Mutating a minibinder against HypA

The target is the bacterial hydrogenase maturation factor HypA.

Target sequence: MHELSITESILEIALRHAAGRRVVSVHLVIGELSSYVDESIQLFWQELTRGTLAEEAVLQFAREPGELLCLDCGKQFPVRTRDFICPHCQSASALPATGQDCYVDSIEVFE

Starting binder: RRIDPNLYIDKDDNSIYTRDGTIVLSGRERRRRRRYRARLRAVLIRAIARALRRGNYALAARLAQ

Every structure and effect described here is a computed prediction, not a measurement.

1. What does L7I/L59M do to the starting binder, in its second strand and third helix? Predicted binding is weaker. I7 keeps the leucine's contacts with target I13 and V104 and adds H17, while M59 touches the same target residues as L59: E39, S40 and L43. Elsewhere, binder K11 loses a backbone hydrogen bond to target D101, and binder I3 and P5 shift their contacts. Neither mutation can be singled out. The starting binder remains the template, meaning the best design so far, on which each variant is built and against which it is judged.

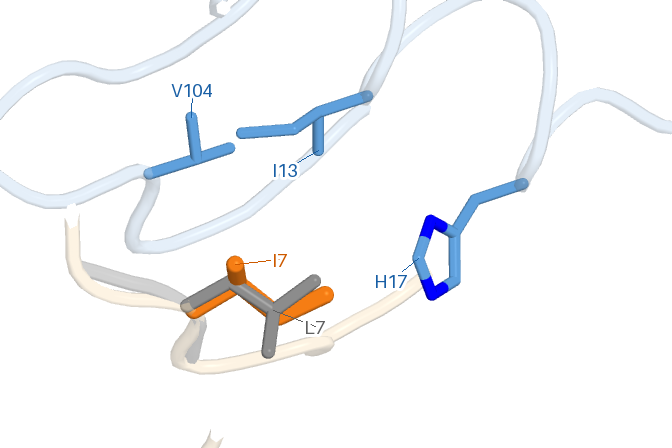
L7I with target I13, H17 and V104; in close-ups the old side chain is gray, the new one orange and the target's residues blue. Each close-up shows one of several predicted models, with close polar atoms joined by dashes; the text goes by what most predictions agree on, which may be fewer bonds.

2. How does R46V, in the binder's second helix, affect the complex? It is predicted to destabilize it greatly. R46 lies against target E47 and forms a salt bridge with it, which a short, uncharged valine cannot do. Losing that pairing is a plausible cause, though the variant cannot be placed reliably on the target.

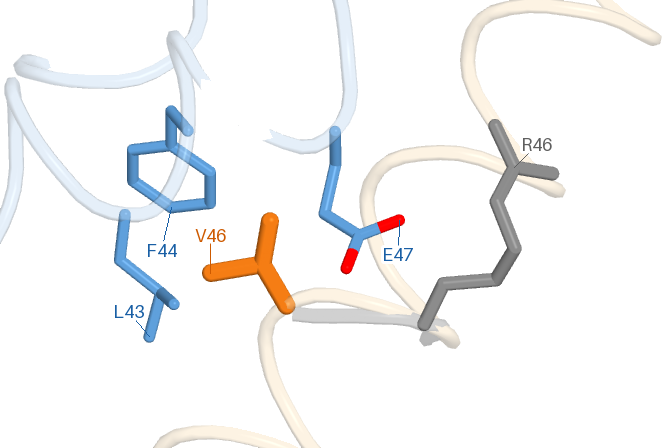
R46V overlaid on the template's pose, with target L43, F44 and E47.

3. What follows from L40R, in the same helix? The predicted effect is negative. The arginine keeps the leucine's contacts with target L4 and E8, adding a hydrogen bond to S5 and a salt bridge to E8. However, binder R39 loses its own bridge to that glutamate. The new charge may simply displace an existing partner while sitting less comfortably beside target L4.

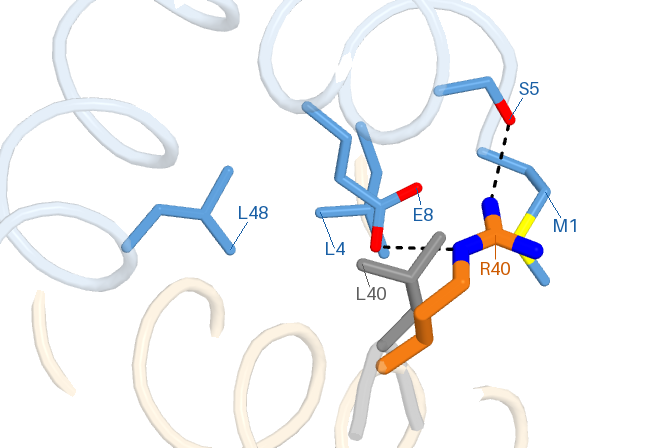
L40R with target M1, L4, S5, E8 and L48.

4. What about I3V/L59I, in the binder's first strand and third helix? Predicted binding is about the same, and the template stays. V3 keeps the backbone hydrogen bond to target I107 and contact with H17, but no longer reaches V109, which binder R1 now touches. I59 retains target E39 while losing S40 and L43. These side-chain contacts appear dispensable, at least in this combination.

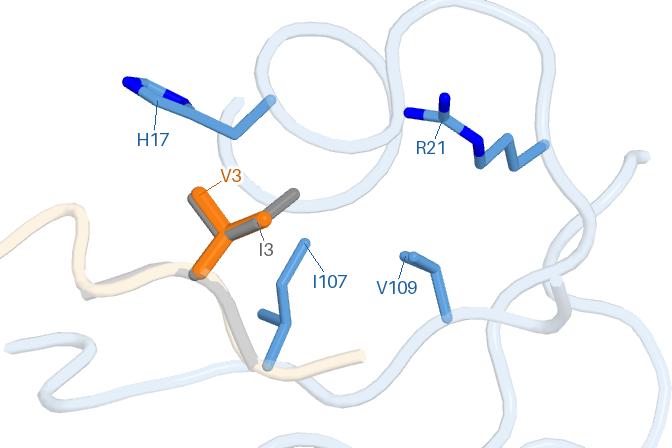
I3V with target H17, R21, I107 and V109.

5. How does N56D fare, in the loop before the binder's third helix? It is predicted to stabilize the complex and becomes the template. N56 forms a hydrogen bond with target E39, whereas D56 puts a negative charge near that acid, and binder L59 loses touch with target S40. These changes would ordinarily look unfavorable, so the contacts do not explain the gain.

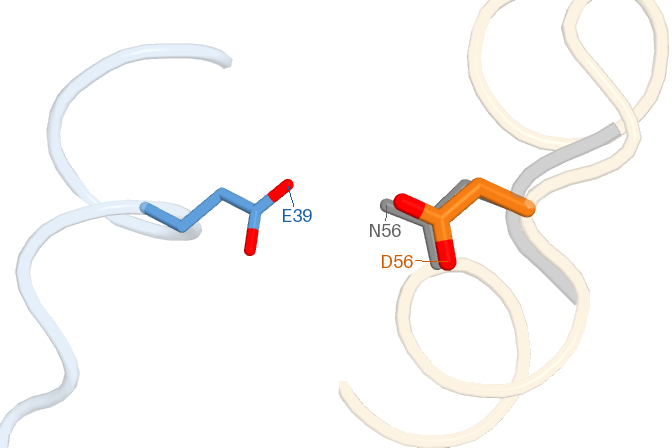
N56D with target E39.

6. What happens with I3V/V43I, in the binder's first strand and second helix? Predicted binding is much weaker, with no dependable arrangement of the two chains. In the template, I3 rests against target H17, I107 and V109, and V43 against target L4, E47 and L48. Since I3V was tolerated in variant 4, suspicion falls on an extra methyl group crowding position 43, but V43I is not tested alone.

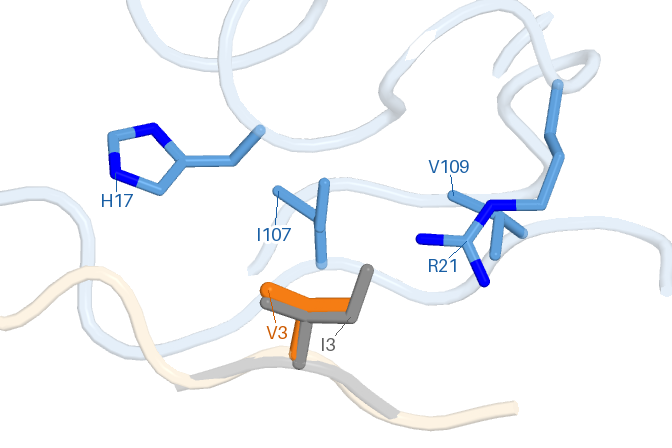
I3V with target H17, R21, I107 and V109.

7. And I3L/R30H, in the binder's first strand and first helix? The predicted effect is strongly negative, and the binder's placement becomes uncertain. Leucine changes the branching of the side chain facing target H17, I107 and V109. Histidine, short and mostly neutral, replaces an arginine that makes a salt bridge with target E8 and a hydrogen bond with S9. This variant alone cannot separate the two effects.

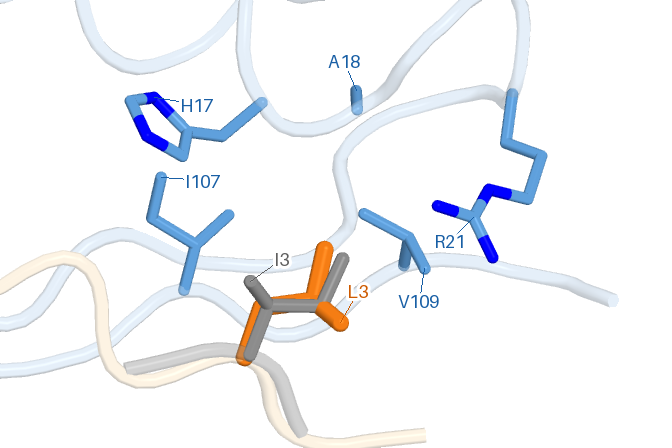
I3L with target H17, A18, R21, I107 and V109.

8. What comes of P5Q, in the loop between the binder's first two strands? The complex is predicted to be greatly destabilized. P5 touches target I13, H17, V104 and S106. Glutamine keeps only H17 of these and gains a backbone hydrogen bond to D105, while neighboring binder N6 loses its backbone bond to target V104. The long polar side chain may fit poorly here and disturb the strand pairing.

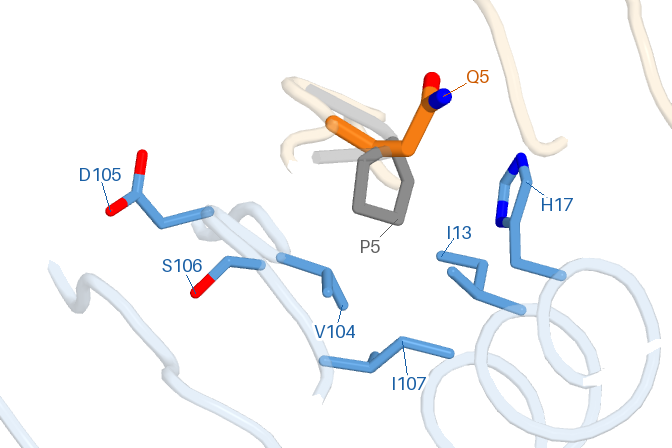
P5Q with target I13, H17, V104, D105, S106 and I107.

9. How does the complex respond to L25R, in the loop before the binder's first helix? Predicted binding is stronger, and this variant becomes the template. Leucine merely rests against target E12, whereas arginine forms a salt bridge with it and a hydrogen bond with S9. Binder R30 also gains a bridge to E12, although binder I16 loses contact with S9 and E12. A positive, hydrogen-bonding side chain probably suits this acidic face of the target helix better than a hydrocarbon does.

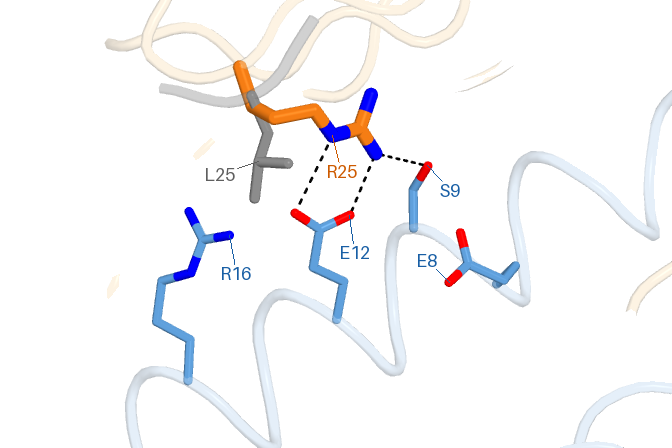
L25R with target E8, S9, E12 and R16.

10. What does P5A do in the binder's first loop? Predicted binding is essentially unchanged, so the mutation is not kept. Alanine gives up target I13 and S106 but touches H17 and V104. Binder A5 and N6 both gain backbone hydrogen bonds to target D105, and binder R2 gains a salt bridge to it. These gains may only offset the lost packing. Unlike glutamine, alanine leaves the bond between binder N6 and target V104 intact, suggesting that a compact side chain fits here.

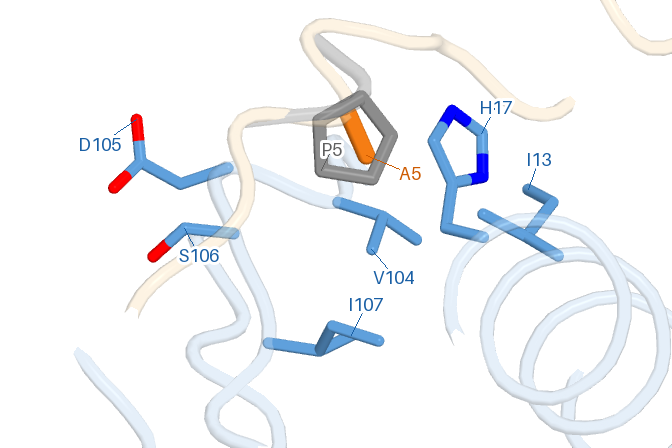
P5A with target I13, H17, V104, D105, S106 and I107.

11. What is the effect of D56Y, just before the binder's third helix? It is predicted to destabilize the complex severely, leaving no trustworthy binding geometry. Tyrosine removes the like-charge pairing with target E39, so relieving that repulsion is evidently not enough. With both aspartate and asparagine faring better, this loop may need a small polar residue to hold its shape.

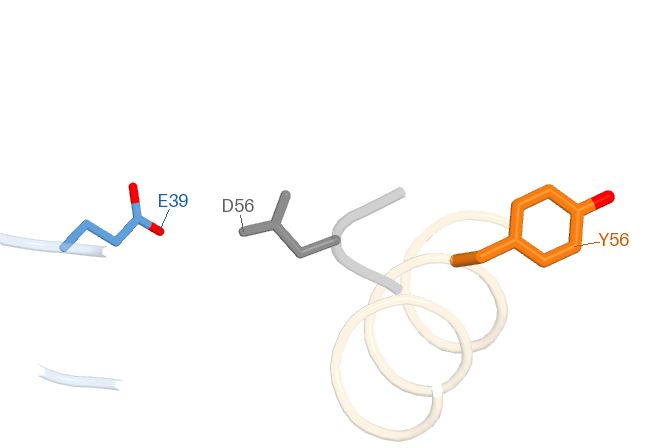
D56Y overlaid on the template's pose, with target E39.

12. How does K11Q/Y36N fare, after the binder's second strand and in its second helix? The predicted effect is large and negative. Q11 preserves the lysine's contacts with target Q100 and D101 and adds target Y36. Binder Y36 lies against target E8, but its replacement finds no consistent partner. Binder R30 also loses its bridge to target E12, and binder R62 its hydrogen bond to target S40. The loss of the ring may contribute, but the mutations are not separated here.

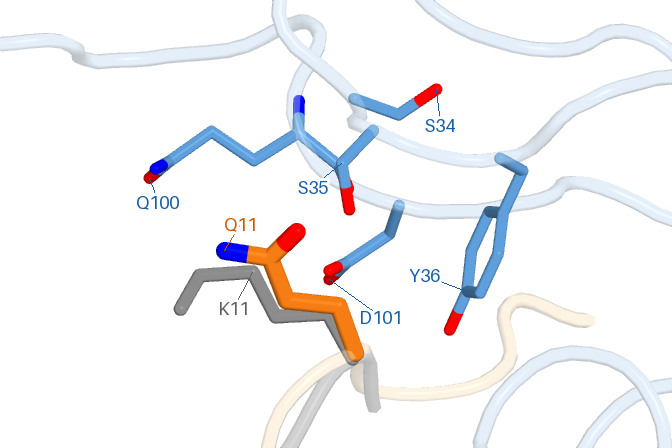
K11Q with target S34, S35, Y36, Q100 and D101.

13. What results from K11R/R25L, in two of the binder's loops? Predicted binding weakens. R11 gains a hydrogen bond to target Q100 but loses the backbone bond to D101, and binder Y17 also lets go of D101. L25 gives up the salt bridge to target E12 and the hydrogen bond to S9. Reversing the gain of variant 9 probably accounts for some of the decline, though K11R may contribute.

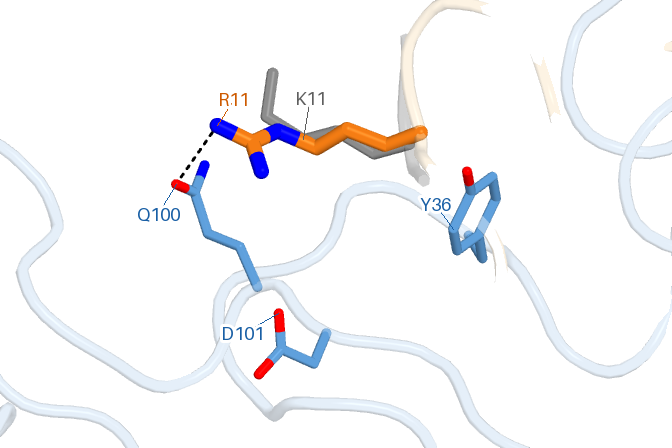
K11R with target Y36, Q100 and D101.

14. What does P5A/R62Y bring, in the binder's first loop and third helix? The predicted effect is positive, and both mutations enter the template. A5 and its neighbors bond to target D105 as in variant 10. Y62 trades the arginine's salt bridge with target E3 and hydrogen bond with S40 for packing and a hydrogen bond against E3, while keeping V37. P5A alone was neutral on the same template, so the gain likely comes from R62Y or the combination. Tyrosine may suit this mixed surface by offering both a ring and a hydroxyl.

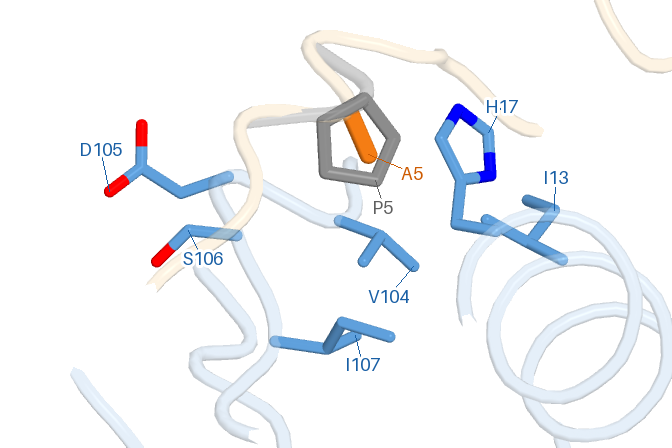
P5A with target I13, H17, V104, D105, S106 and I107.

15. What about I9R/Y17K, in the binder's second and third strands? Predicted binding is far weaker, and no reliable complex emerges. I9 nestles among target I6, S9, I10, I13 and C102, pairing with the backbone of C102, while Y17 forms a hydrogen bond with target D101. Forcing a charge into that largely hydrophobic site is a likely problem, but a contribution from Y17K cannot be excluded.

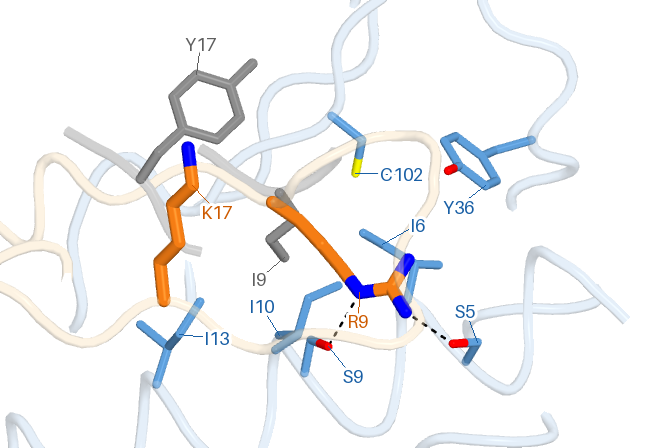
I9R/Y17K with target S5, I6, S9, I10, I13, Y36 and C102.

16. What does I3L do by itself in the binder's first strand? The predicted effect is neutral, leaving the template in place. Leucine loses target H17 but keeps I107 and V109, including the backbone bond to I107. The position seems to accept several aliphatic shapes. This points toward R30H as the problem in variant 7, although the template has changed since then.

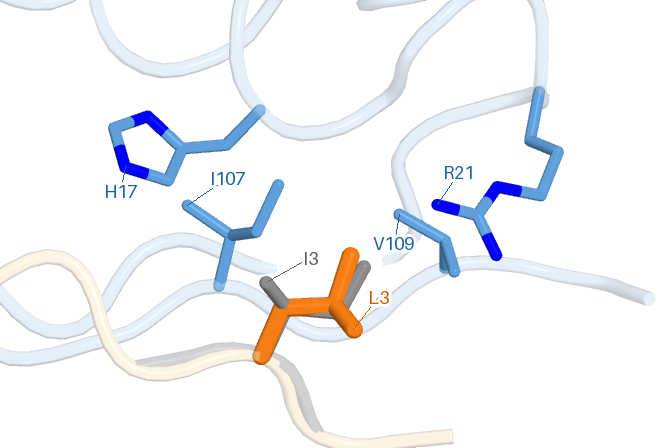
I3L with target H17, R21, I107 and V109.

17. How does L7T/L44H affect things, in the binder's second strand and second helix? Predicted binding hardly changes, and neither mutation is kept. T7 loses target H17 but retains I13 and the backbone bond to V104. H44 keeps the leucine's contact with target F44 and adds L4. Both positions appear to tolerate some polarity, though opposing effects could be canceling.

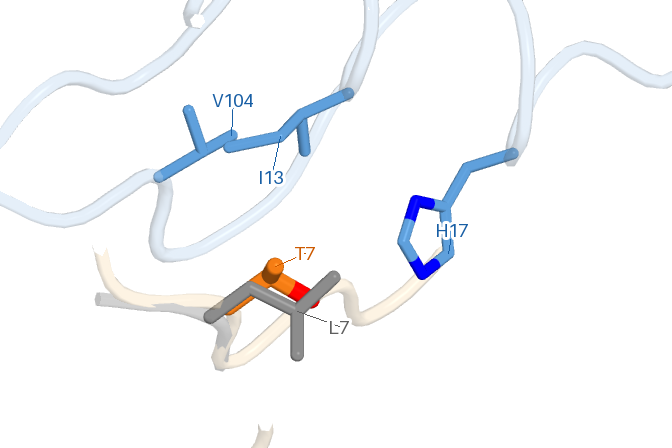
L7T with target I13, H17 and V104.

18. What does Y36N do alone in the binder's second helix? It is predicted to destabilize the complex, so the template stands. As in variant 12, asparagine fails to replace the tyrosine's contact with target E8, and here binder N14 also loses its hydrogen bond to target S5. The larger aromatic side chain probably helps seat this helix against the target.

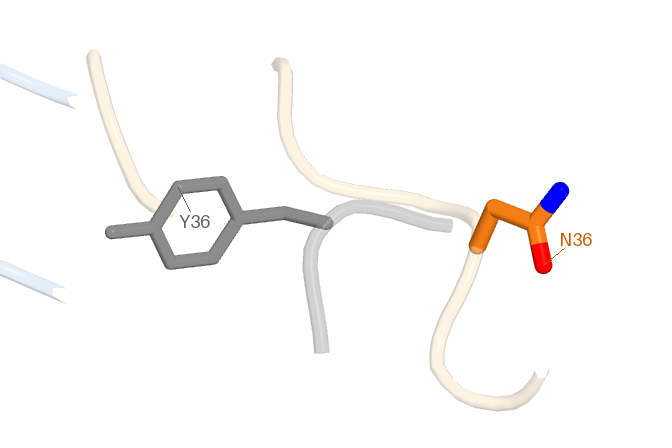
Y36N, with the template binder overlaid on the variant's pose.

The best design is variant 14, which carries P5A/L25R/N56D/R62Y. Its modelled interface is confident, and its predicted binding is much stronger than that of the starting binder.

Final binder: RRIDANLYIDKDDNSIYTRDGTIVRSGRERRRRRRYRARLRAVLIRAIARALRRGDYALAAYLAQ

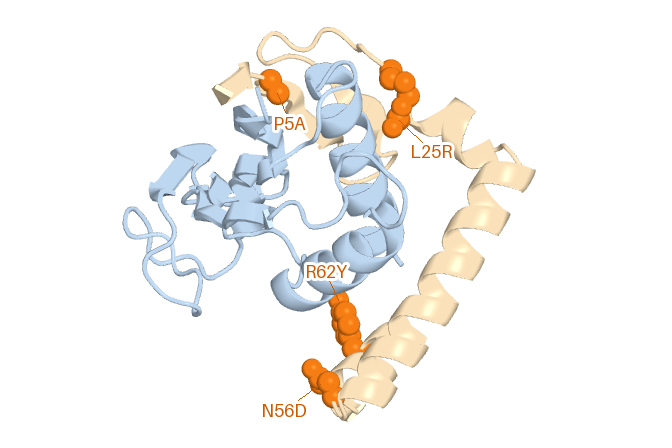
The whole final complex, with the target pale blue, the binder pale orange and side chains that differ from the start as orange spheres.

The predictions favor a binder that pairs its backbone with the target strand from C102 to V109 and lays hydrophobic side chains against the adjoining helix. Binder position 3 accepts several aliphatic residues, position 5 favors proline or alanine over glutamine, and position 9 appears to need a hydrophobic residue facing target I6, I10 and I13.

On the target's acidic helical surfaces, the predictions favor arginine at binder position 25 for target E12, at 46 for E47 and probably at 30 for E8 and E12. Positive charge does not help everywhere, however. Leucine is preferred at binder position 40, beside target L4, and tyrosine appears to suit 62, against target E3 and V37. Tyrosine is also favored at binder position 36, and aspartate at 56 despite nearby target E39. The changes to avoid are a bulky residue at 56, short replacements at 36 or 46 and, less certainly because they were tried only in pairs, a charge at 9 or extra bulk at 43.